Side-chain variants of a minibinder against a PqqD family protein

The target is a PqqD family protein from Deinococcus.

Target sequence: MWEAHPEVLVTDLGDELVLMHTGSSQMFQLNGSGRVVWQALPATTRQIASTLTGAFEVEDSQAERDADTLLADLEAKNLIQRR

Starting minibinder sequence: SNNSPGGAFSFDLDKEEVTDDELKQLYKIYKKLIKKLIEKKLTKEAKEYKEKGDEAFKERKNPLDILKEIILVFLQ

Here is the predicted structure of the unmutated complex.
Amino acid sequence: MWEAHPEVLVTDLGDELVLMHTGSSQMFQLNGSGRVVWQALPATTRQIASTLTGAFEVEDSQAERDADTLLADLEAKNLIQRR
Amino acid sequence: SNNSPGGAFSFDLDKEEVTDDELKQLYKIYKKLIKKLIEKKLTKEAKEYKEKGDEAFKERKNPLDILKEIILVFLQ
């Protein structure tokens, strides 16, 4: 189960989110599928893949790979953590 | 149009120097943040930060402290 890191501030700008990790003062922009995935948190990798399939015209196997890739990237940036 | 989720833009708000290309990207974010303050009816904050931010961008001064402060207003 993935969740947003508690130190991340979220500003919703409409078509994108601006995130700031307050501990490191790092700012991030999420749009497209990144925004959709963020707004589905807290969620499992499978739930996130299902969200991507529902929001975009992609096959289930591609959605699982995209979810794995995005979640690994967000975790590496300290934006999400395991619950 | 890019379906890749890994293309998120990131920026260190504590940088001491900012290039002209970075200023262009930050200005786009800045305008959206000011618009969001107005949408949330934080008009005093919007006016104050717009004055400071417009001056910083016009003079090509480092705007990052202003951007950080605006983002932190949304905590209140």

All structures and binding outcomes described here are computed predictions, not measurements.

The first variant carries Gln25Lys, in helix 1 of the binder, where the glutamine has no steady contact with the target. With this mutation in place, the target is predicted to be engaged about as well as by the parent, the best design so far. The lysine finds no partner either, which probably explains the tolerance, although binder Ile29 loses touch with target Met27. The starting design remains the parent.

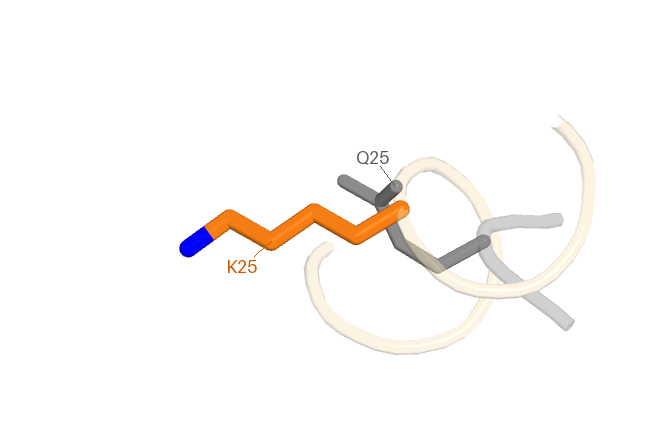
Gln25Lys, with no target residue near enough to draw; close-ups show the old side chain in gray, the new one in orange and any target residues in blue. Here and below, any dashes link polar atoms that lie close in one sampled model; the text counts only contacts that most of the models share.

Phe11Ile lies in the binder's strand, where the phenylalanine forms a backbone hydrogen bond with target Met27. For the modelled complex, this is a strongly affinity-enhancing change. Isoleucine keeps the bond and also rests against Met27, which gains contact with binder Phe9 and loses it with binder Ile29. Side chains branched at the beta carbon favor strands, and this one seems to fit the methionine better than the bulky ring does. The variant becomes the parent.

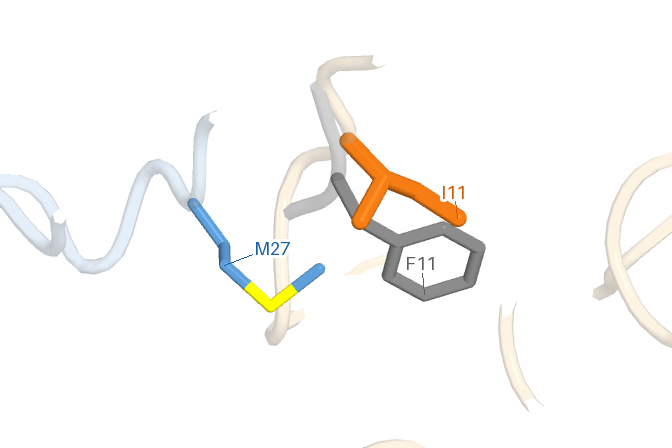
Phe11Ile beside target Met27.

Ile11Phe+Asp14Glu replaces that isoleucine along with a loop aspartate that grazes target Ser25. Relative to the parent, the pair makes the predicted interaction far weaker. Glu14 hydrogen-bonds to target Ser25, but Phe11 retains only its backbone bond to target Met27. Given the previous variant, the lost packing at position 11 is the likely cause. The parent keeps Ile11 and Asp14.

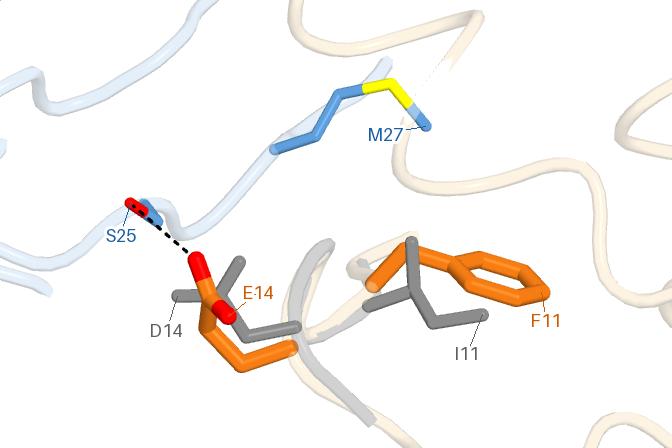
Ile11Phe+Asp14Glu with target Ser25 and Met27.

Phe74Tyr+Leu75His alters neighbors in helix 3 that lie against target Thr11 and Leu9, respectively. With both in place, the target is predicted to be engaged better than by the parent. Those contacts persist, and His75 adds hydrogen bonds to target Thr11 and the backbone of target Val10, while binder Ile71 loses some packing. More polar side chains may suit this partly polar stretch of target strand, but neither mutation can be credited alone. Both are carried forward.

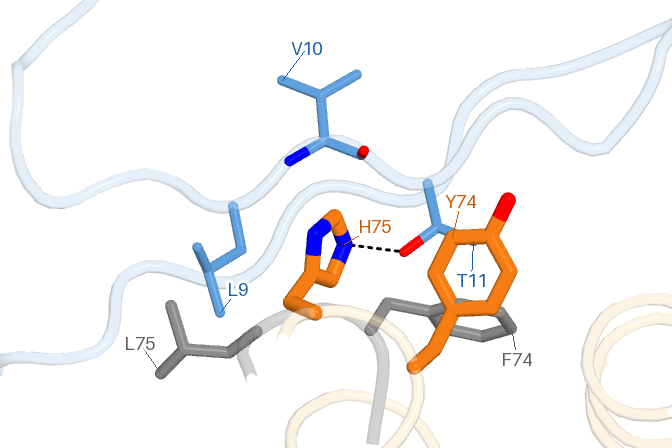
Phe74Tyr+Leu75His with target Leu9, Val10 and Thr11.

In Lys32Glu+Ile71Ser, the original helix 1 lysine touches target Leu13 and forms salt bridges with target Asp15 and Glu16, while the helix 3 isoleucine meets target Met20. The change is computed to reduce affinity sharply. The new residues still reach target Leu13 and Met20, but the salt bridges vanish, the binder shifts, and its Leu13 and Asp14 lose their hydrogen bonds to target Ser25. Placing an acid near an acidic loop and shrinking a hydrophobic side chain could both contribute. Neither mutation is kept.

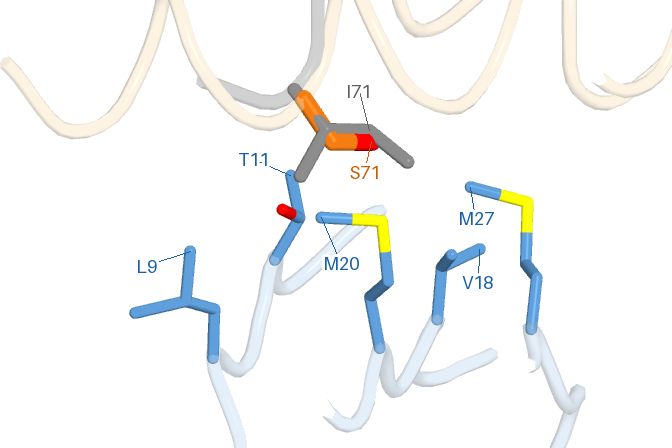
Ile71Ser with target Leu9, Thr11, Val18, Met20 and Met27.

Gly7Ile falls in the binder's N-terminal loop, at a glycine with no lasting target contact. Relative to the parent, it makes the modelled interaction stronger. Ile7 settles among target Phe28, Leu30, Leu74 and Lys77, and the backbone of binder Ser4 gains hydrogen bonds to target Asn31 and Ser33. The isoleucine probably covers a largely hydrophobic patch and may also steady the loop. This variant becomes the parent.

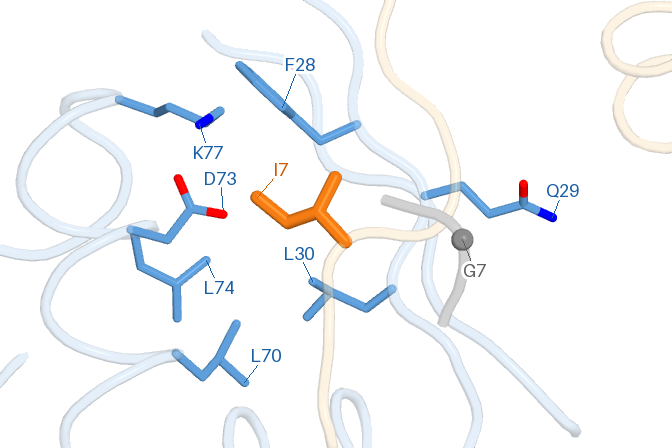
Gly7Ile near target Phe28, Leu30, Leu74 and Lys77, with the old binder laid onto the new pose.

Phe9Trp+Asp14Asn changes a strand residue that touches target Gln29 and pairs with its backbone, plus the aspartate, which in this parent hydrogen-bonds to target Ser25. The target is predicted to be engaged about as well as before. Trp9 reproduces the phenylalanine's contacts, and Asn14 bonds to the backbone of target Ser24 instead. The larger ring apparently finds little more to grip, and the parent stands.

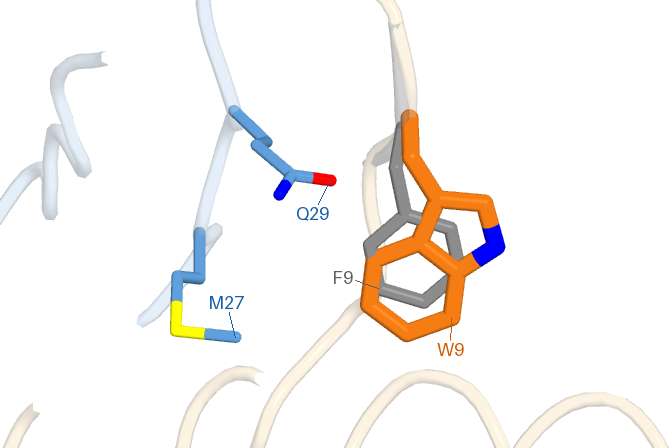
Phe9Trp with target Met27 and Gln29.

Ile7Glu+Tyr74Pro replaces the isoleucine on the hydrophobic patch and the tyrosine against target Thr11. In the modelled complex, this is an affinity-reducing change. Glu7 forms a salt bridge with target Lys77, but gives up the packing and sits near the like charge of target Asp73. Pro74 has no steady contact and, as a proline, may disturb its helix. Either mutation could account for the loss, and both are dropped.

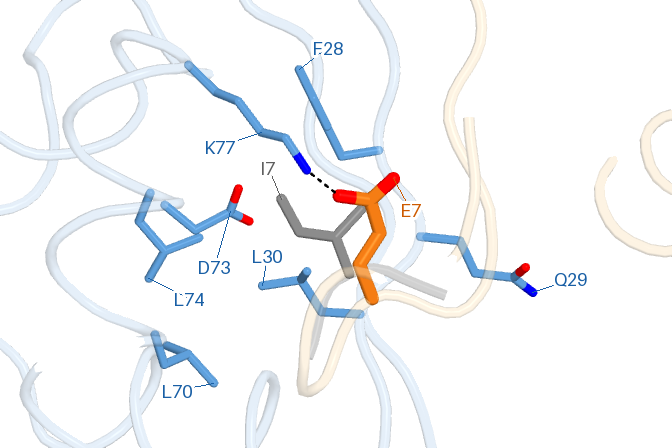
Ile7Glu with target Phe28, Leu30, Asp73, Leu74 and Lys77.

Asp14Gln acts alone on the aspartate bonded to target Ser25. Relative to the parent, it makes the predicted interaction neither stronger nor weaker. Gln14 touches the serine without a hydrogen bond, suggesting that neither this bond nor the negative charge contributes much. The parent is unchanged.

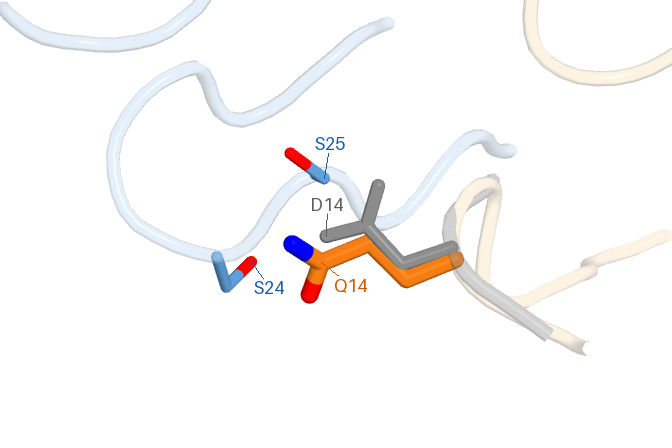
Asp14Gln with target Ser24 and Ser25.

Ala8Val+His75Leu alters a strand alanine paired with the backbone of target Gln29, and the histidine that meets target Leu9, Val10 and Thr11. With these mutations, the target is expected to be held about as well as by the parent. Val8 keeps the pairing and adds packing against target Gln29 and Asn31, whereas Leu75 merely brushes target Thr11. A gain may offset a loss, or the histidine's hydrogen bonds may matter little. Neither mutation is adopted.

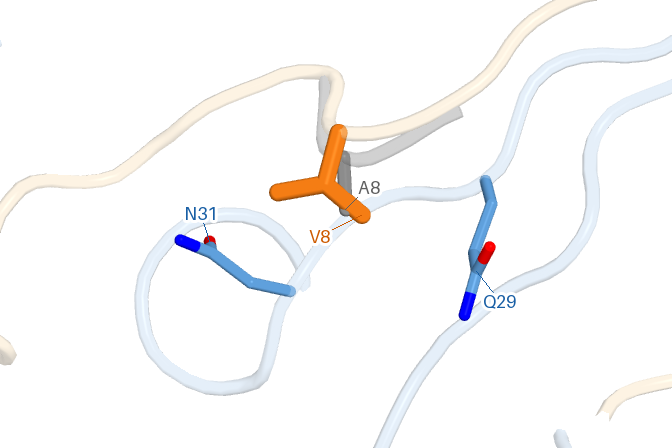
Ala8Val with target Gln29 and Asn31.

Pro5Ser+His75Asn changes the same histidine and a loop proline nestled among target Ser33, Val37, Leu52, Asp66 and Leu70. The pair is predicted to reduce affinity. Ser5 only skims target Leu70, and binder Asn3 and Ser4 lose their backbone hydrogen bonds to the target. Asn75 still meets target Leu9 and Thr11 but loses the bond to Val10. The rigid, nonpolar proline plausibly anchors the loop, though this variant alone cannot separate the two effects. The parent is retained.

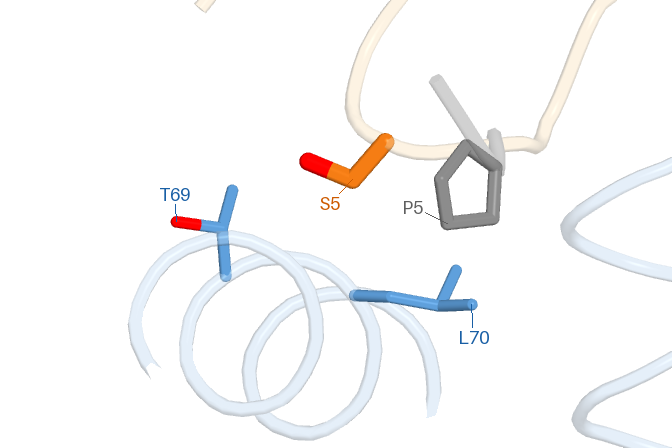
Pro5Ser near target Thr69 and Leu70, with the old binder laid onto the new pose.

Ile34Met concerns a helix 1 residue with no regular partner on the target. Relative to the parent, it leaves the computed binding strength about the same. The methionine also stays off the interface, so this exchange of hydrophobic residues presumably has little means of acting. It is not kept.

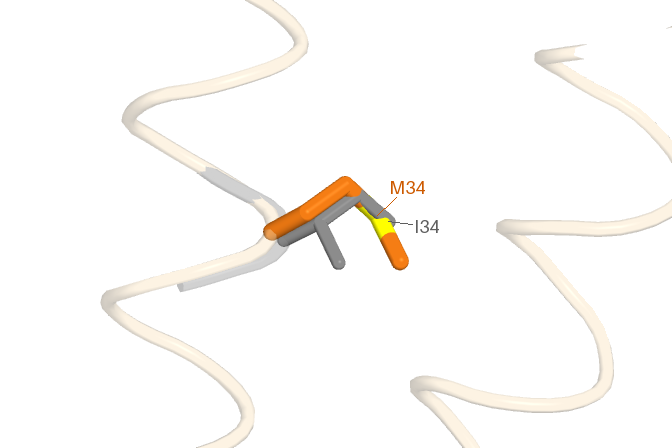
Ile34Met, with no target residue close enough to be shown.

Gly6Met+Ile7Pro replaces a glycine whose backbone hydrogen-bonds to target Asn31, and the isoleucine on the hydrophobic patch. With both in place, the target is predicted to be engaged worse than by the parent. Met6 touches target Asp73 but loses the bonds to Asn31. Pro7 keeps target Phe28, Leu30 and Lys77 but misses Leu74, and binder Pro5 parts from target Val37. The loop may need glycine's flexibility, isoleucine's reach or both. The parent stays.

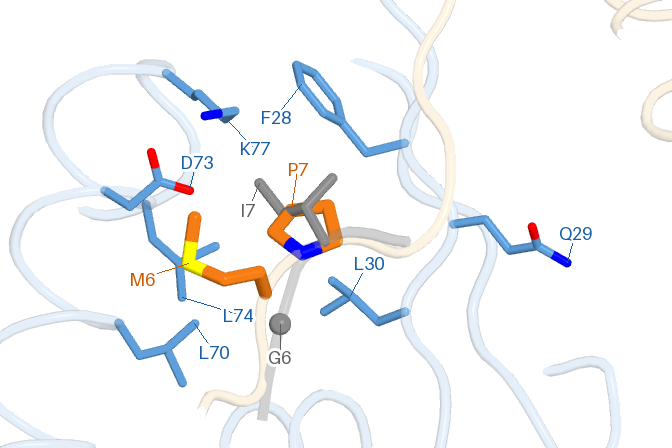
Gly6Met+Ile7Pro with target Phe28, Leu30, Asp73, Leu74 and Lys77.

His75Asn now appears alone, at the histidine that lies on target Leu9 and bonds to target Val10 and Thr11. For the modelled complex, it is an affinity-neutral change. Asn75 keeps all of these contacts except the bond to the Val10 backbone, which therefore seems dispensable. The result also points to Pro5Ser as the main liability in Pro5Ser+His75Asn. The parent keeps His75.

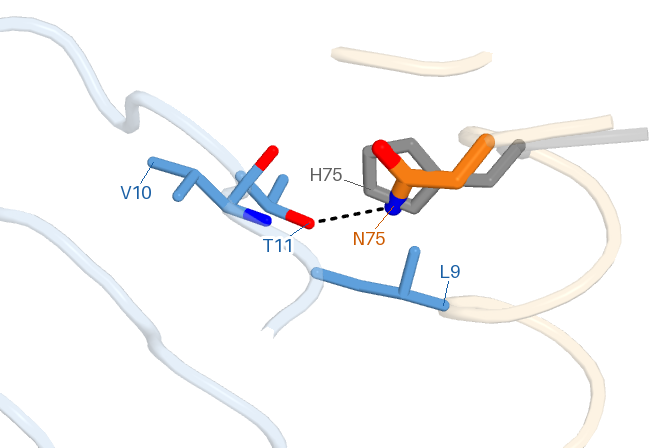
His75Asn with target Leu9, Val10 and Thr11.

Leu13Phe changes a binder loop residue that sits against target Met20, Ser25 and Met27 and pairs with the Ser25 backbone. The predicted interaction is neither stronger nor weaker than the parent's. Phe13 preserves those contacts and reaches target Gln26, while binder Asp12 loses its packing there and binder Asp14 its bond to target Ser25. Either hydrophobic side chain appears to suit the methionines. The leucine stays.

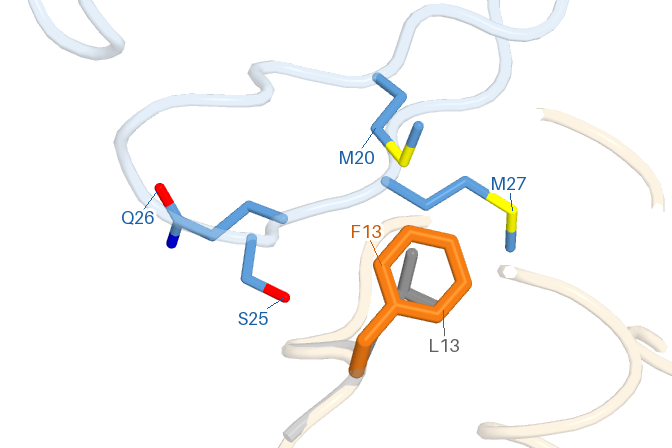
Leu13Phe with target Met20, Ser25, Gln26 and Met27.

Gln25Lys+Glu69Ile alters a glutamine that only grazes target Gln29 and a helix 3 glutamate with no steady target contact. With these in place, the target is predicted to be engaged as well as by the parent. Neither new residue makes a lasting contact, so both positions are probably peripheral to binding. The parent is unchanged.

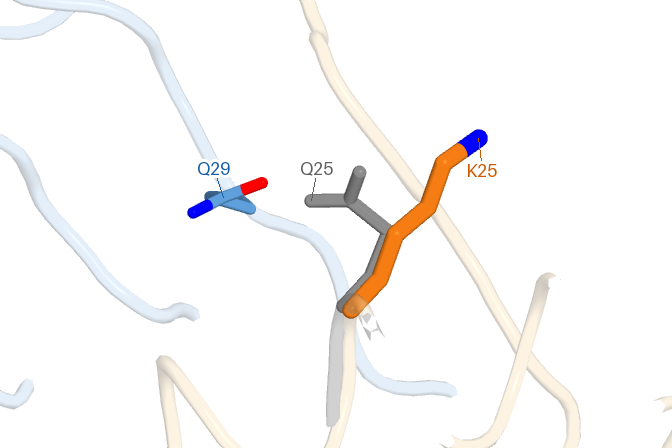
Gln25Lys near target Gln29.

Asp14Ser shortens the side chain that hydrogen-bonds to target Ser25. It is computed to be affinity-neutral. Ser14 scarcely reaches the target serine, which, as with glutamine, suggests that position 14 adds little. The mutation is not carried forward.

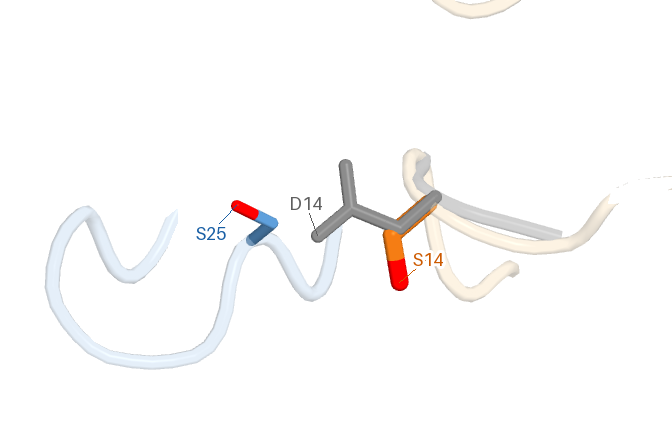
Asp14Ser beside target Ser25.

Leu13Asp+Lys68Tyr replaces the binder leucine lying against target Met20, Ser25 and Met27, and a helix 3 lysine hydrogen-bonded to target Ser25. Relative to the parent, the pair makes the predicted interaction far weaker. Asp13 keeps its contacts with Ser25 but leaves both methionines, while Tyr68 touches target Met20 and Ser25 and bonds to the serine's backbone. A charge in place of hydrophobic packing is the likelier cause, although the tyrosine is never tested alone. Both mutations are discarded.

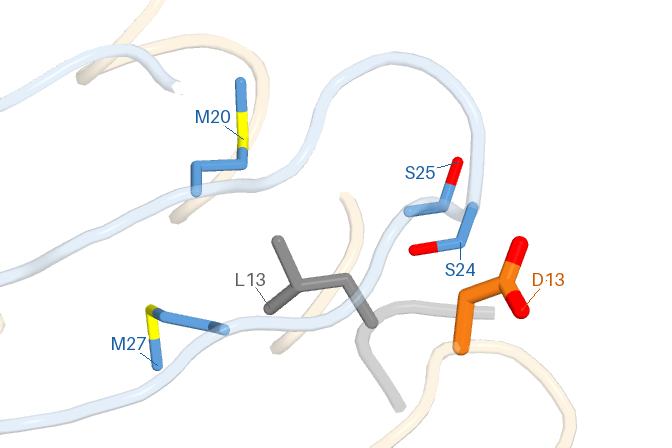
Leu13Asp with target Met20, Ser24, Ser25 and Met27.

The best design overall carries Gly7Ile+Phe11Ile+Phe74Tyr+Leu75His. Its interface is modelled with confidence, and it is predicted to bind far better than the starting design.

Final sequence: SNNSPGIAFSIDLDKEEVTDDELKQLYKIYKKLIKKLIEKKLTKEAKEYKEKGDEAFKERKNPLDILKEIILVYHQ

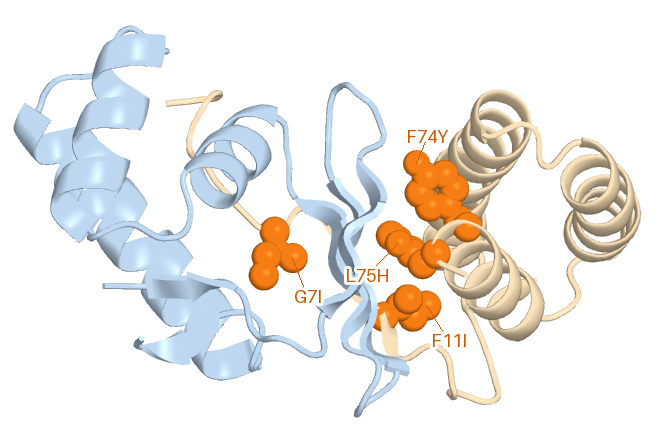
The final complex, with the target in pale blue, the binder in pale orange and the side chains that differ from the start as orange spheres.

Against this target, the predictions favor a binder strand that pairs with the backbone of target Met27 and Gln29, with hydrophobic packing along it and at both ends. The clearest preferences are isoleucine over phenylalanine at binder position 11, against target Met27, and isoleucine over glycine at position 7, against target Phe28, Leu30 and Leu74. They also favor proline at position 5 and, on evidence from paired mutations, glycine at 6, a hydrophobic residue such as leucine or phenylalanine at 13, lysine at 32 facing target Asp15 and Glu16, and isoleucine at 71 against target Met20. Binder Tyr74 and His75 are favored together, though asparagine serves equally at 75, and positions 14, 25, 34 and 69 appear permissive.

The predictions disfavor variants that put acidic residues on the hydrophobic patches or beside the target's acidic loop, shrink the packing residues at binder positions 5 or 71 to serine, or introduce proline at 7 or 74. Each of those mutations comes paired with another, so their individual costs remain inferences.